Interface mutations in a minibinder against a Micromonosporaceae flavin reductase

The target is a flavin reductase from Micromonosporaceae, and the sequence used may represent one domain of the protein. The site is a largely helical surface bordered by loops, with exposed aliphatic and aromatic side chains among polar and acidic ones.

Target sequence: MLVPRTEHVGERPSWDCRVCGRPWPCATAKVELAEQYHHFSHGLSVYLGSCMIEAIDDWAAGTGGPPADLYERFLGWADPGIA

Starting minibinder, 94 residues: SNASPKERALVERIVANSGLSAKDTIELVEEIRSLPSADEKKIERIIRNFVRKNHVTPREILVLMRVFAELLHDWEKLRVTIKVLLAILAEMIQ

The predicted pose of the binder on its target:
């Protein structure tokens, strides 16, 4: 599996981008990940899914349940079959 | 617990352009909801049986992840379910 090359990664536990401070995946992360994985779109989904699991853990530790729109935030923008 | 009319309509929309049956997908969600705990071995067995029986494709794994993210409100069960689906997807694309 490819290792993501973008420096725009989600900072735990907030999941704001460590470079630009916006909610991760930020616009730059999306562009760079899509470019890197454009011939391996399901690999991107595996990476983003692993991030979503970590985010669920982080937010559950702080609140008591997952926030709405997790799929849309982490995977929906990159889903090749739905977009 | 039984899926509400709103939840049933949502599943129908999510699976409409896939090979997944809305009825079977709703039953899968209800089966996992009915478990007394987020038992990883039981959830894995249920999901892998469903994937095998229905010849689920890599794209359809993503469709299932969307369904569970929308319909599975127990965060422990959601975490385990997504972990299992992710593992299966990773196996499919190796």
């Amino acid at each position: 599996m490819l290792v993501p090359r973008t420096e725009h990664v989600g900072e735990r536990p907030s999941w704001d981008c460590r470079v630009c401070g916006r909610p991760w995946p930020c616009a730059t992360a999306k562009v760079e990940l899509a470019e890197q994985y454009h011939h391996f779109s399901h690999g991107l989904s595996v990476y983003l899914g692993s991030c979503m699991i970590e985010a669920i853990d982080d937010w559950a530790a702080g609140t008591g349940g997952p926030p709405a729109d997790l799929y849309e935030r982490f995977l929906g923008w990159a889903d090749p079959g739905i977009a | 617990s039984n899926a509400s009319p709103k939840e049933r309509a949502l599943v129908e929309r999510i699976v409409a352009n896939s090979g997944l049956s809305a009825k079977d997908t709703i039953e899968l969600v209800e089966e996992i909801r009915s478990l007394p705990s987020a038992d990883e071995k039981k959830i894995e067995r249920i999901i892998r049986n469903f994937v095998r029986k229905n010849h689920v494709t890599p794209r359809e794994i993503l469709v299932l992840m969307r369904v569970f993210a929308e319909l599975l409100h127990d965060w422990e069960k959601l975490r385990v379910t997504i972990k299992v689906l992710l593992a299966i997807l990773a196996e499919m694309i190796q």

The binder meets the site through helices 4 and 5. Helix 4 lies against target His42, Ser45, Tyr71, Asp79 and Gly81, while helix 5 follows the target surface from Phe40 to Ala60 and reaches Pro66. All structures and binding effects described here come from computational prediction, and none is measured. Each step is made on, and compared with, the best design so far, called the reference.

Step 1. Mutating binder Pro58 to Leu and Leu78 to Tyr is predicted to leave binding about the same. Leu58 rests on target His42 as the proline does, and Tyr78 settles against target Ile56, which the leucine only grazes. Elsewhere, binder Ala69 replaces Met65 against target Tyr71 and binder Arg79 reaches target Ile53, but binder Leu62 leaves target Ser45 and Asp79. The gains and losses may cancel, and the starting design remains the reference.

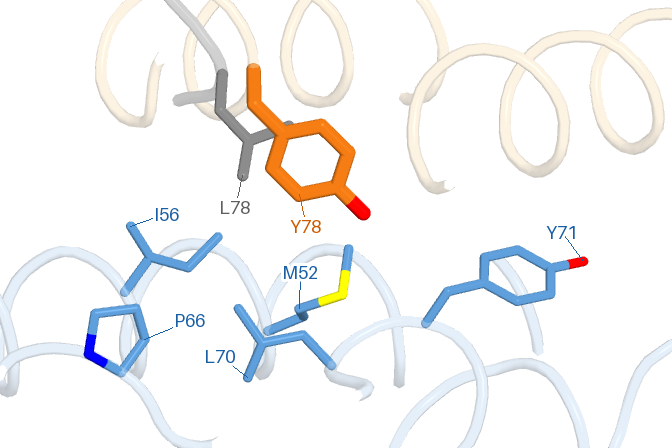
Binder Leu78 to Tyr, with the old side chain in gray, the new one in orange, and target residues including Ile56, Leu70 and Tyr71 in blue. Throughout, dashed lines are the polar contacts of just the one model drawn; the text counts only contacts that most of the models share.

Step 2. Changing binder Ile93 to Tyr is predicted to weaken binding. The isoleucine lies against both Phe40 and His42 of the target, whereas the tyrosine retains only His42, and binder Ala90 loses target Val46. A long aromatic side chain probably fits this end of helix 5 less well than a compact aliphatic one. The mutation is dropped.

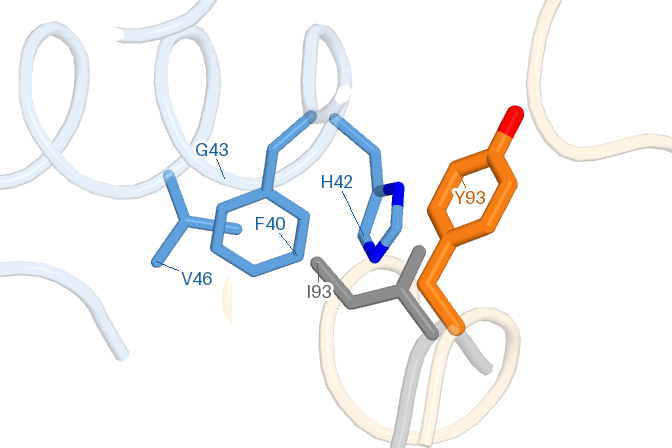
Binder Ile93 to Tyr, shown with target Phe40, His42, Gly43 and Val46.

Step 3. Binder Trp75 to Ser is predicted to impair binding. In the reference, the broad indole ring covers target Ala60 and Pro66, a nonpolar patch that a small polar serine is unlikely to bury. The variant cannot be placed reliably on the target, so this explanation rests on the old contacts alone. Trp75 is retained.

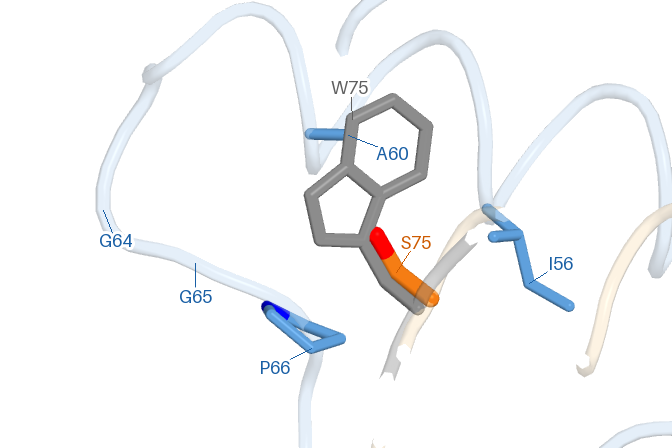
Binder Trp75 to Ser, with target Ile56, Ala60 and Pro66 among the residues drawn.

Step 4. Together, binder Leu86 to Phe and Ala90 to Glu are predicted to weaken binding. Leu86 sits among target Val46, Gly49, Ser50 and Ile53, and Ala90 also meets Val46. The variant's binding geometry is too uncertain to assign new contacts. Phenylalanine may crowd the target helix, and glutamate may bring a charge against a nonpolar surface, but their effects cannot be separated. Neither is kept.

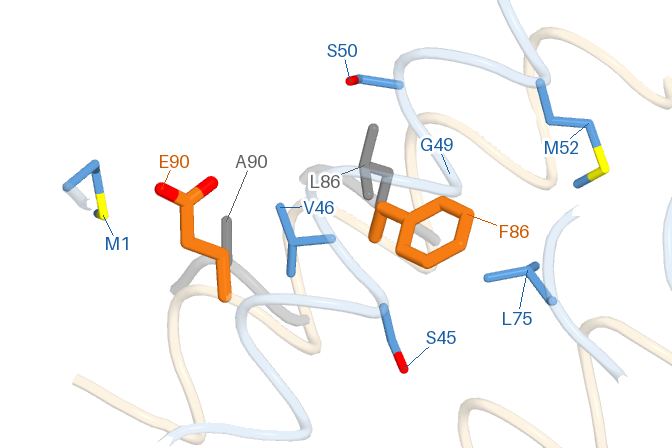
Binder Leu86 to Phe and Ala90 to Glu, with target residues including Val46, Gly49 and Ser50.

Step 5. The single binder mutation Leu89 to Asn is predicted to impair binding. Leucine makes a hydrophobic contact with target Val46, for which a polar amide of similar size is probably a poor substitute. No dependable model of the variant complex emerges to confirm this, and the reference is unchanged.

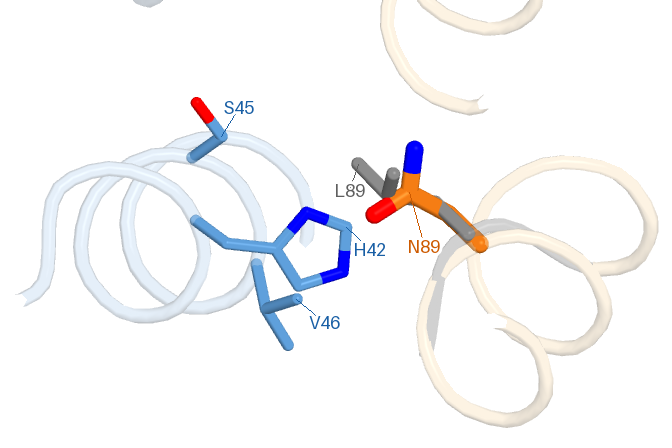
Binder Leu89 to Asn, shown with target His42, Ser45 and Val46.

Step 6. Mutating binder Arg66 to His is predicted to improve binding. Both side chains lie against target Tyr71, and the compact imidazole may suit that ring better than a long, flexible arginine. The other changes do not explain the gain: binder Leu62 loses target Asp79, and binder Glu70 comes near the similarly charged target Asp69. The His66 variant becomes the reference.

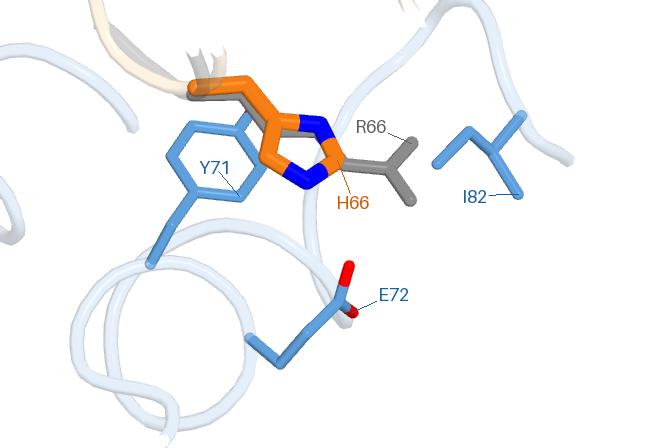
Binder Arg66 to His, shown with target Tyr71, Glu72 and Ile82.

Step 7. The binder pair Arg59 to Leu and Leu86 to Val is predicted to strengthen binding greatly. Arg59 gives up a salt bridge with target Asp79 and contact with target Gly81, and the leucine only skims the surface. Val86 keeps target Gly49 and Ile53 but no longer reaches Val46, while binder Leu89 gains target Ser45. Because glycine leaves the target backbone exposed, a shorter side chain opposite it may let the helices sit closer, although neither mutation is tested alone. Both are carried forward.

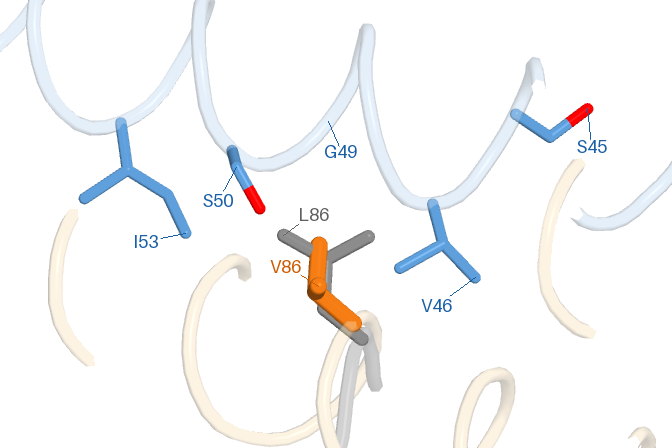
Binder Leu86 to Val, with target residues including Val46, Gly49 and Ile53.

Step 8. Changing binder Leu62 to Trp and His66 to Val is predicted to impair binding severely. Trp62 extends beyond the leucine's partner, target Ser45, to Leu75, Ala78, Asp79 and Pro80, and Val66 touches target Leu75 as well as Tyr71. Binder Glu70 takes the place of Met65 against target Tyr71, and binder Arg79 loses its packing against target Asp57. The bulky indole might shift the binder, or the histidine might be missed, but the contacts do not clearly account for so large a loss. Both mutations are discarded.

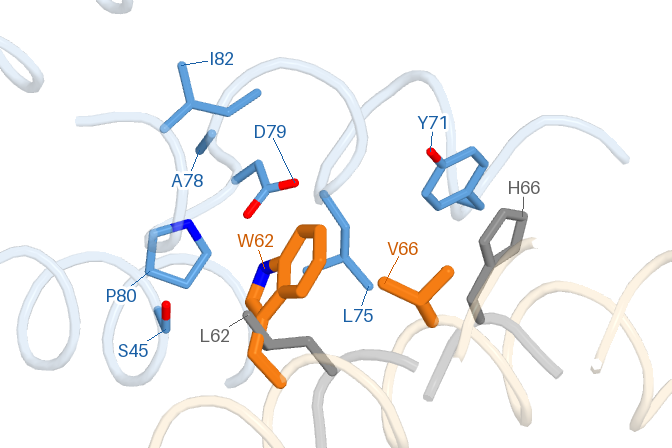
Binder Leu62 to Trp and His66 to Val, with target residues including Ser45, Tyr71, Leu75 and Pro80.

Step 9. Binder Trp75 to Phe, combined with Leu89 to Val, is predicted to weaken binding sharply. Phe75 still meets target Ala60 and Pro66 but loses Ile56. Val89 loses target Ser45 and scarcely reaches Val46. Both replacements are hydrophobic but smaller, which suggests that reach matters at one or both positions. The reference stands.

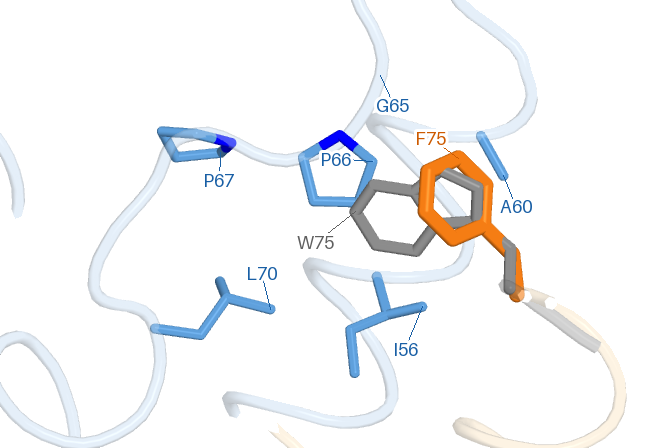
Binder Trp75 to Phe, with target residues including Ile56, Ala60 and Pro66.

Step 10. Mutating binder Leu59 to Val and Val86 back to Leu is predicted to impair binding substantially. Position 59 remains only marginally in contact. Leu86 adds target Val46 and Ser50, yet binder Leu89 loses target Ser45 and binder Ala90 loses target Val46. This is consistent with the longer side chain holding its neighbors away from the target, though a contribution from Val59 cannot be excluded. Leu59 and Val86 stay in the reference.

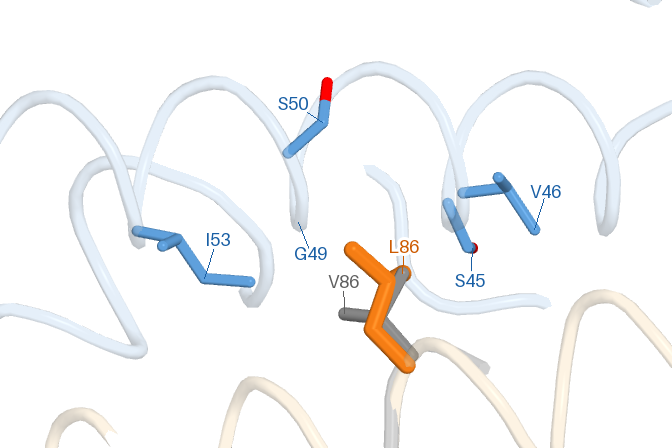
Binder Val86 to Leu, shown with target Ser45, Val46, Gly49, Ser50 and Ile53.

Step 11. With binder Leu10 mutated to Arg, predicted binding is essentially unchanged. The position lies in helix 1, and neither residue makes lasting contact with the target. Binder Leu59 picks up target Pro80 without evident benefit, and the mutation is not adopted.

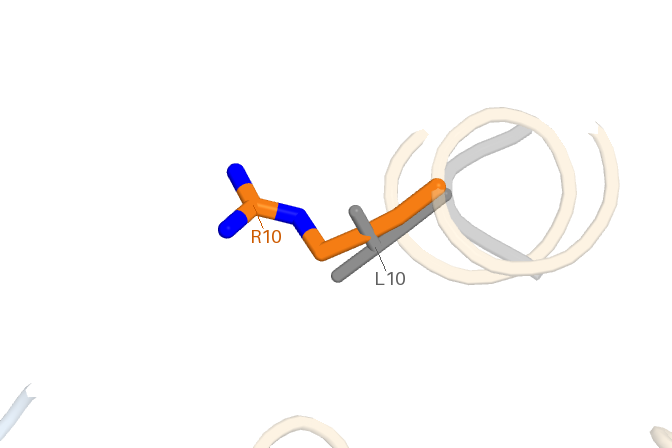
Binder Leu10 to Arg, with no target residue near enough to be drawn.

Step 12. Binder Leu59 to Asn and Val63 to Thr are together predicted to strengthen binding. Where the leucine only brushes the target, Asn59 forms a hydrogen bond with target His42, and binder Leu89 also gains contact with that histidine. Position 63, in helix 4, has no persistent target contact as either residue. The hydrogen bond is therefore the likelier cause, although an indirect effect of Thr63 remains possible. Both mutations enter the reference.

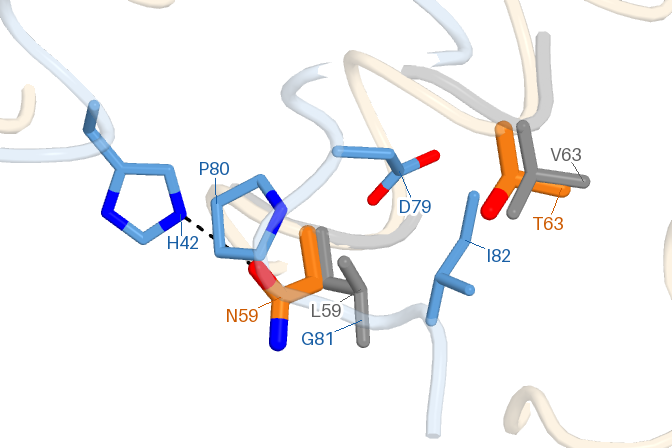
Binder Leu59 to Asn and Val63 to Thr, with target residues including His42, Asp79 and Pro80.

Step 13. Combining binder Arg79 to Ile with Ile93 to Tyr is predicted to weaken binding greatly. Ile79 lies against target Ile56 and Asp57 but cannot form the arginine's salt bridge with Asp57. Tyr93 again loses target Phe40, although here it hydrogen bonds to His42. The penalty exceeds that of Tyr93 alone in step 2, hinting that Ile79 adds to it, but the references differ. Neither mutation is retained.

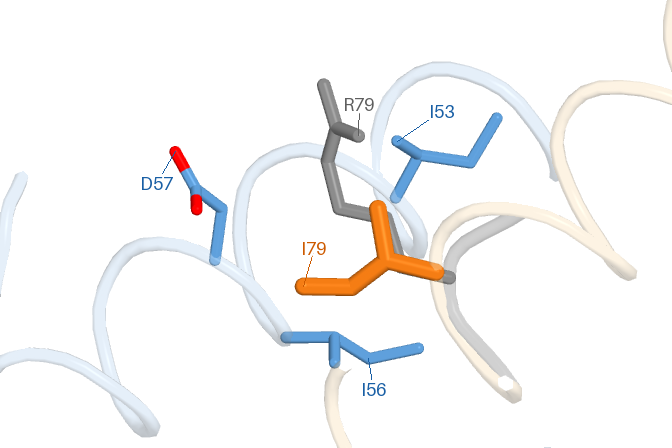
Binder Arg79 to Ile, shown with target Ile53, Ile56 and Asp57.

Step 14. Binder Lys41 to Arg and His55 to Arg are predicted to have little effect on binding. The positions, in helix 3 and a loop respectively, do not consistently engage the target before or after mutation, which probably explains the result. The reference stays as it is.

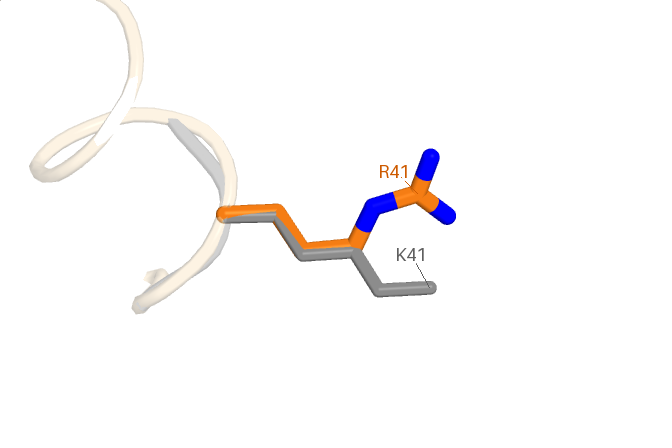
Binder Lys41 to Arg, with no target residue close enough to show.

Step 15. Changing binder Asn59 to Tyr and Arg79 to Ile is predicted to impair binding. Tyr59 trades the hydrogen bond with target His42 for contact with Gly81, and binder Leu89 also loses that histidine. Ile79 again replaces the salt bridge with packing against target Ile56 and Asp57. Either mutation could be responsible, and both are set aside.

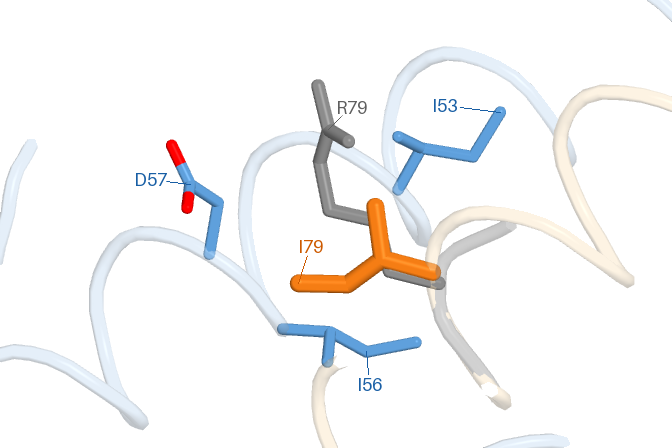
Binder Arg79 to Ile beside target Ile53, Ile56 and Asp57.

Step 16. Binder Asn59 to Asp, paired with Arg79 to Gly, is predicted to leave binding much as it is. Asp59 preserves the hydrogen bond with target His42, whereas Gly79 loses the salt bridge and hardly meets the target. Binder Lys83 gains target Ile53, and binder Leu62 loses target Pro80. The salt bridge thus appears dispensable here, unless Asp59 compensates for its loss. The variant does not replace the reference.

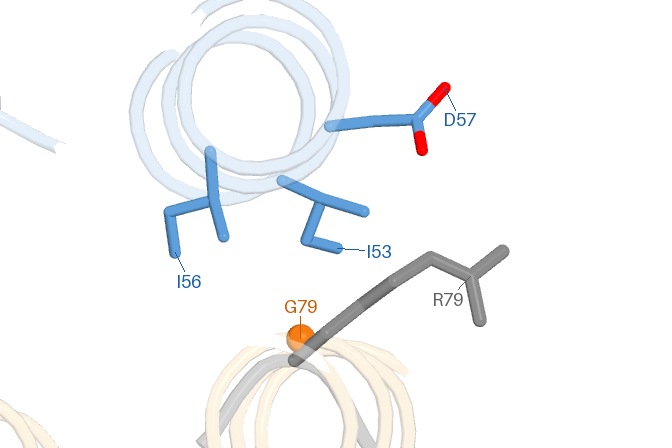
Binder Arg79 to Gly, shown with target Ile53, Ile56 and Asp57.

Step 17. No appreciable change in binding is predicted for binder Ala3 to Leu. This loop position near the N terminus forms no stable target contact with either side chain, so the added hydrophobic surface presumably goes unused. Ala3 is kept.

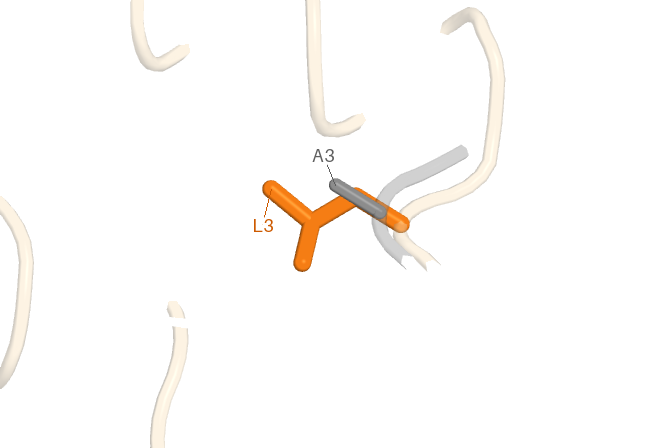
Binder Ala3 to Leu, with no target residue within drawing range.

The best design overall is the variant from step 12, which is predicted to bind far better than the start. It differs from the start by Arg59 to Asn, Val63 to Thr, Arg66 to His and Leu86 to Val, and its interface is modelled with confidence.

Final sequence: SNASPKERALVERIVANSGLSAKDTIELVEEIRSLPSADEKKIERIIRNFVRKNHVTPNEILTLMHVFAELLHDWEKLRVTIKVLVAILAEMIQ

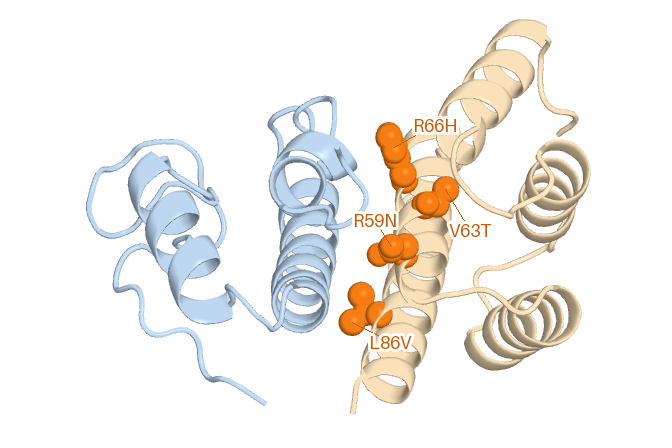
The whole final complex, with the target in pale blue, the binder in pale orange and the side chains that differ from the start as orange spheres.

Against this target, the predictions favor a hydrophobic face on helix 5 with closely matched side-chain sizes. Binder Trp75 supplies a large ring over target Ala60 and Pro66, and binder Leu78 and Ile82 cover target Ile56, Met52 and Ile53. A short valine at binder position 86 appears to suit target Gly49, though that evidence comes from paired mutations. Binder Leu89, Ala90 and Ile93 provide aliphatic packing across target Phe40, His42, Ser45 and Val46.

On helix 4, the predictions favor histidine at position 66 against target Tyr71, and a short polar residue at 59, Asn or possibly Asp, to hydrogen bond with target His42. Binder Pro58, Leu62 and Met65 complete that face. They disfavor serine at binder position 75, asparagine at 89 and tyrosine at 93. With less certainty about the individual mutations, they also argue against smaller hydrophobic residues at 75 and 89, added bulk at 62 and 86, valine at 66, glutamate at 90 and isoleucine at 79. Additional contacts at one position bring no assured predicted gain, especially when other binder residues lose theirs.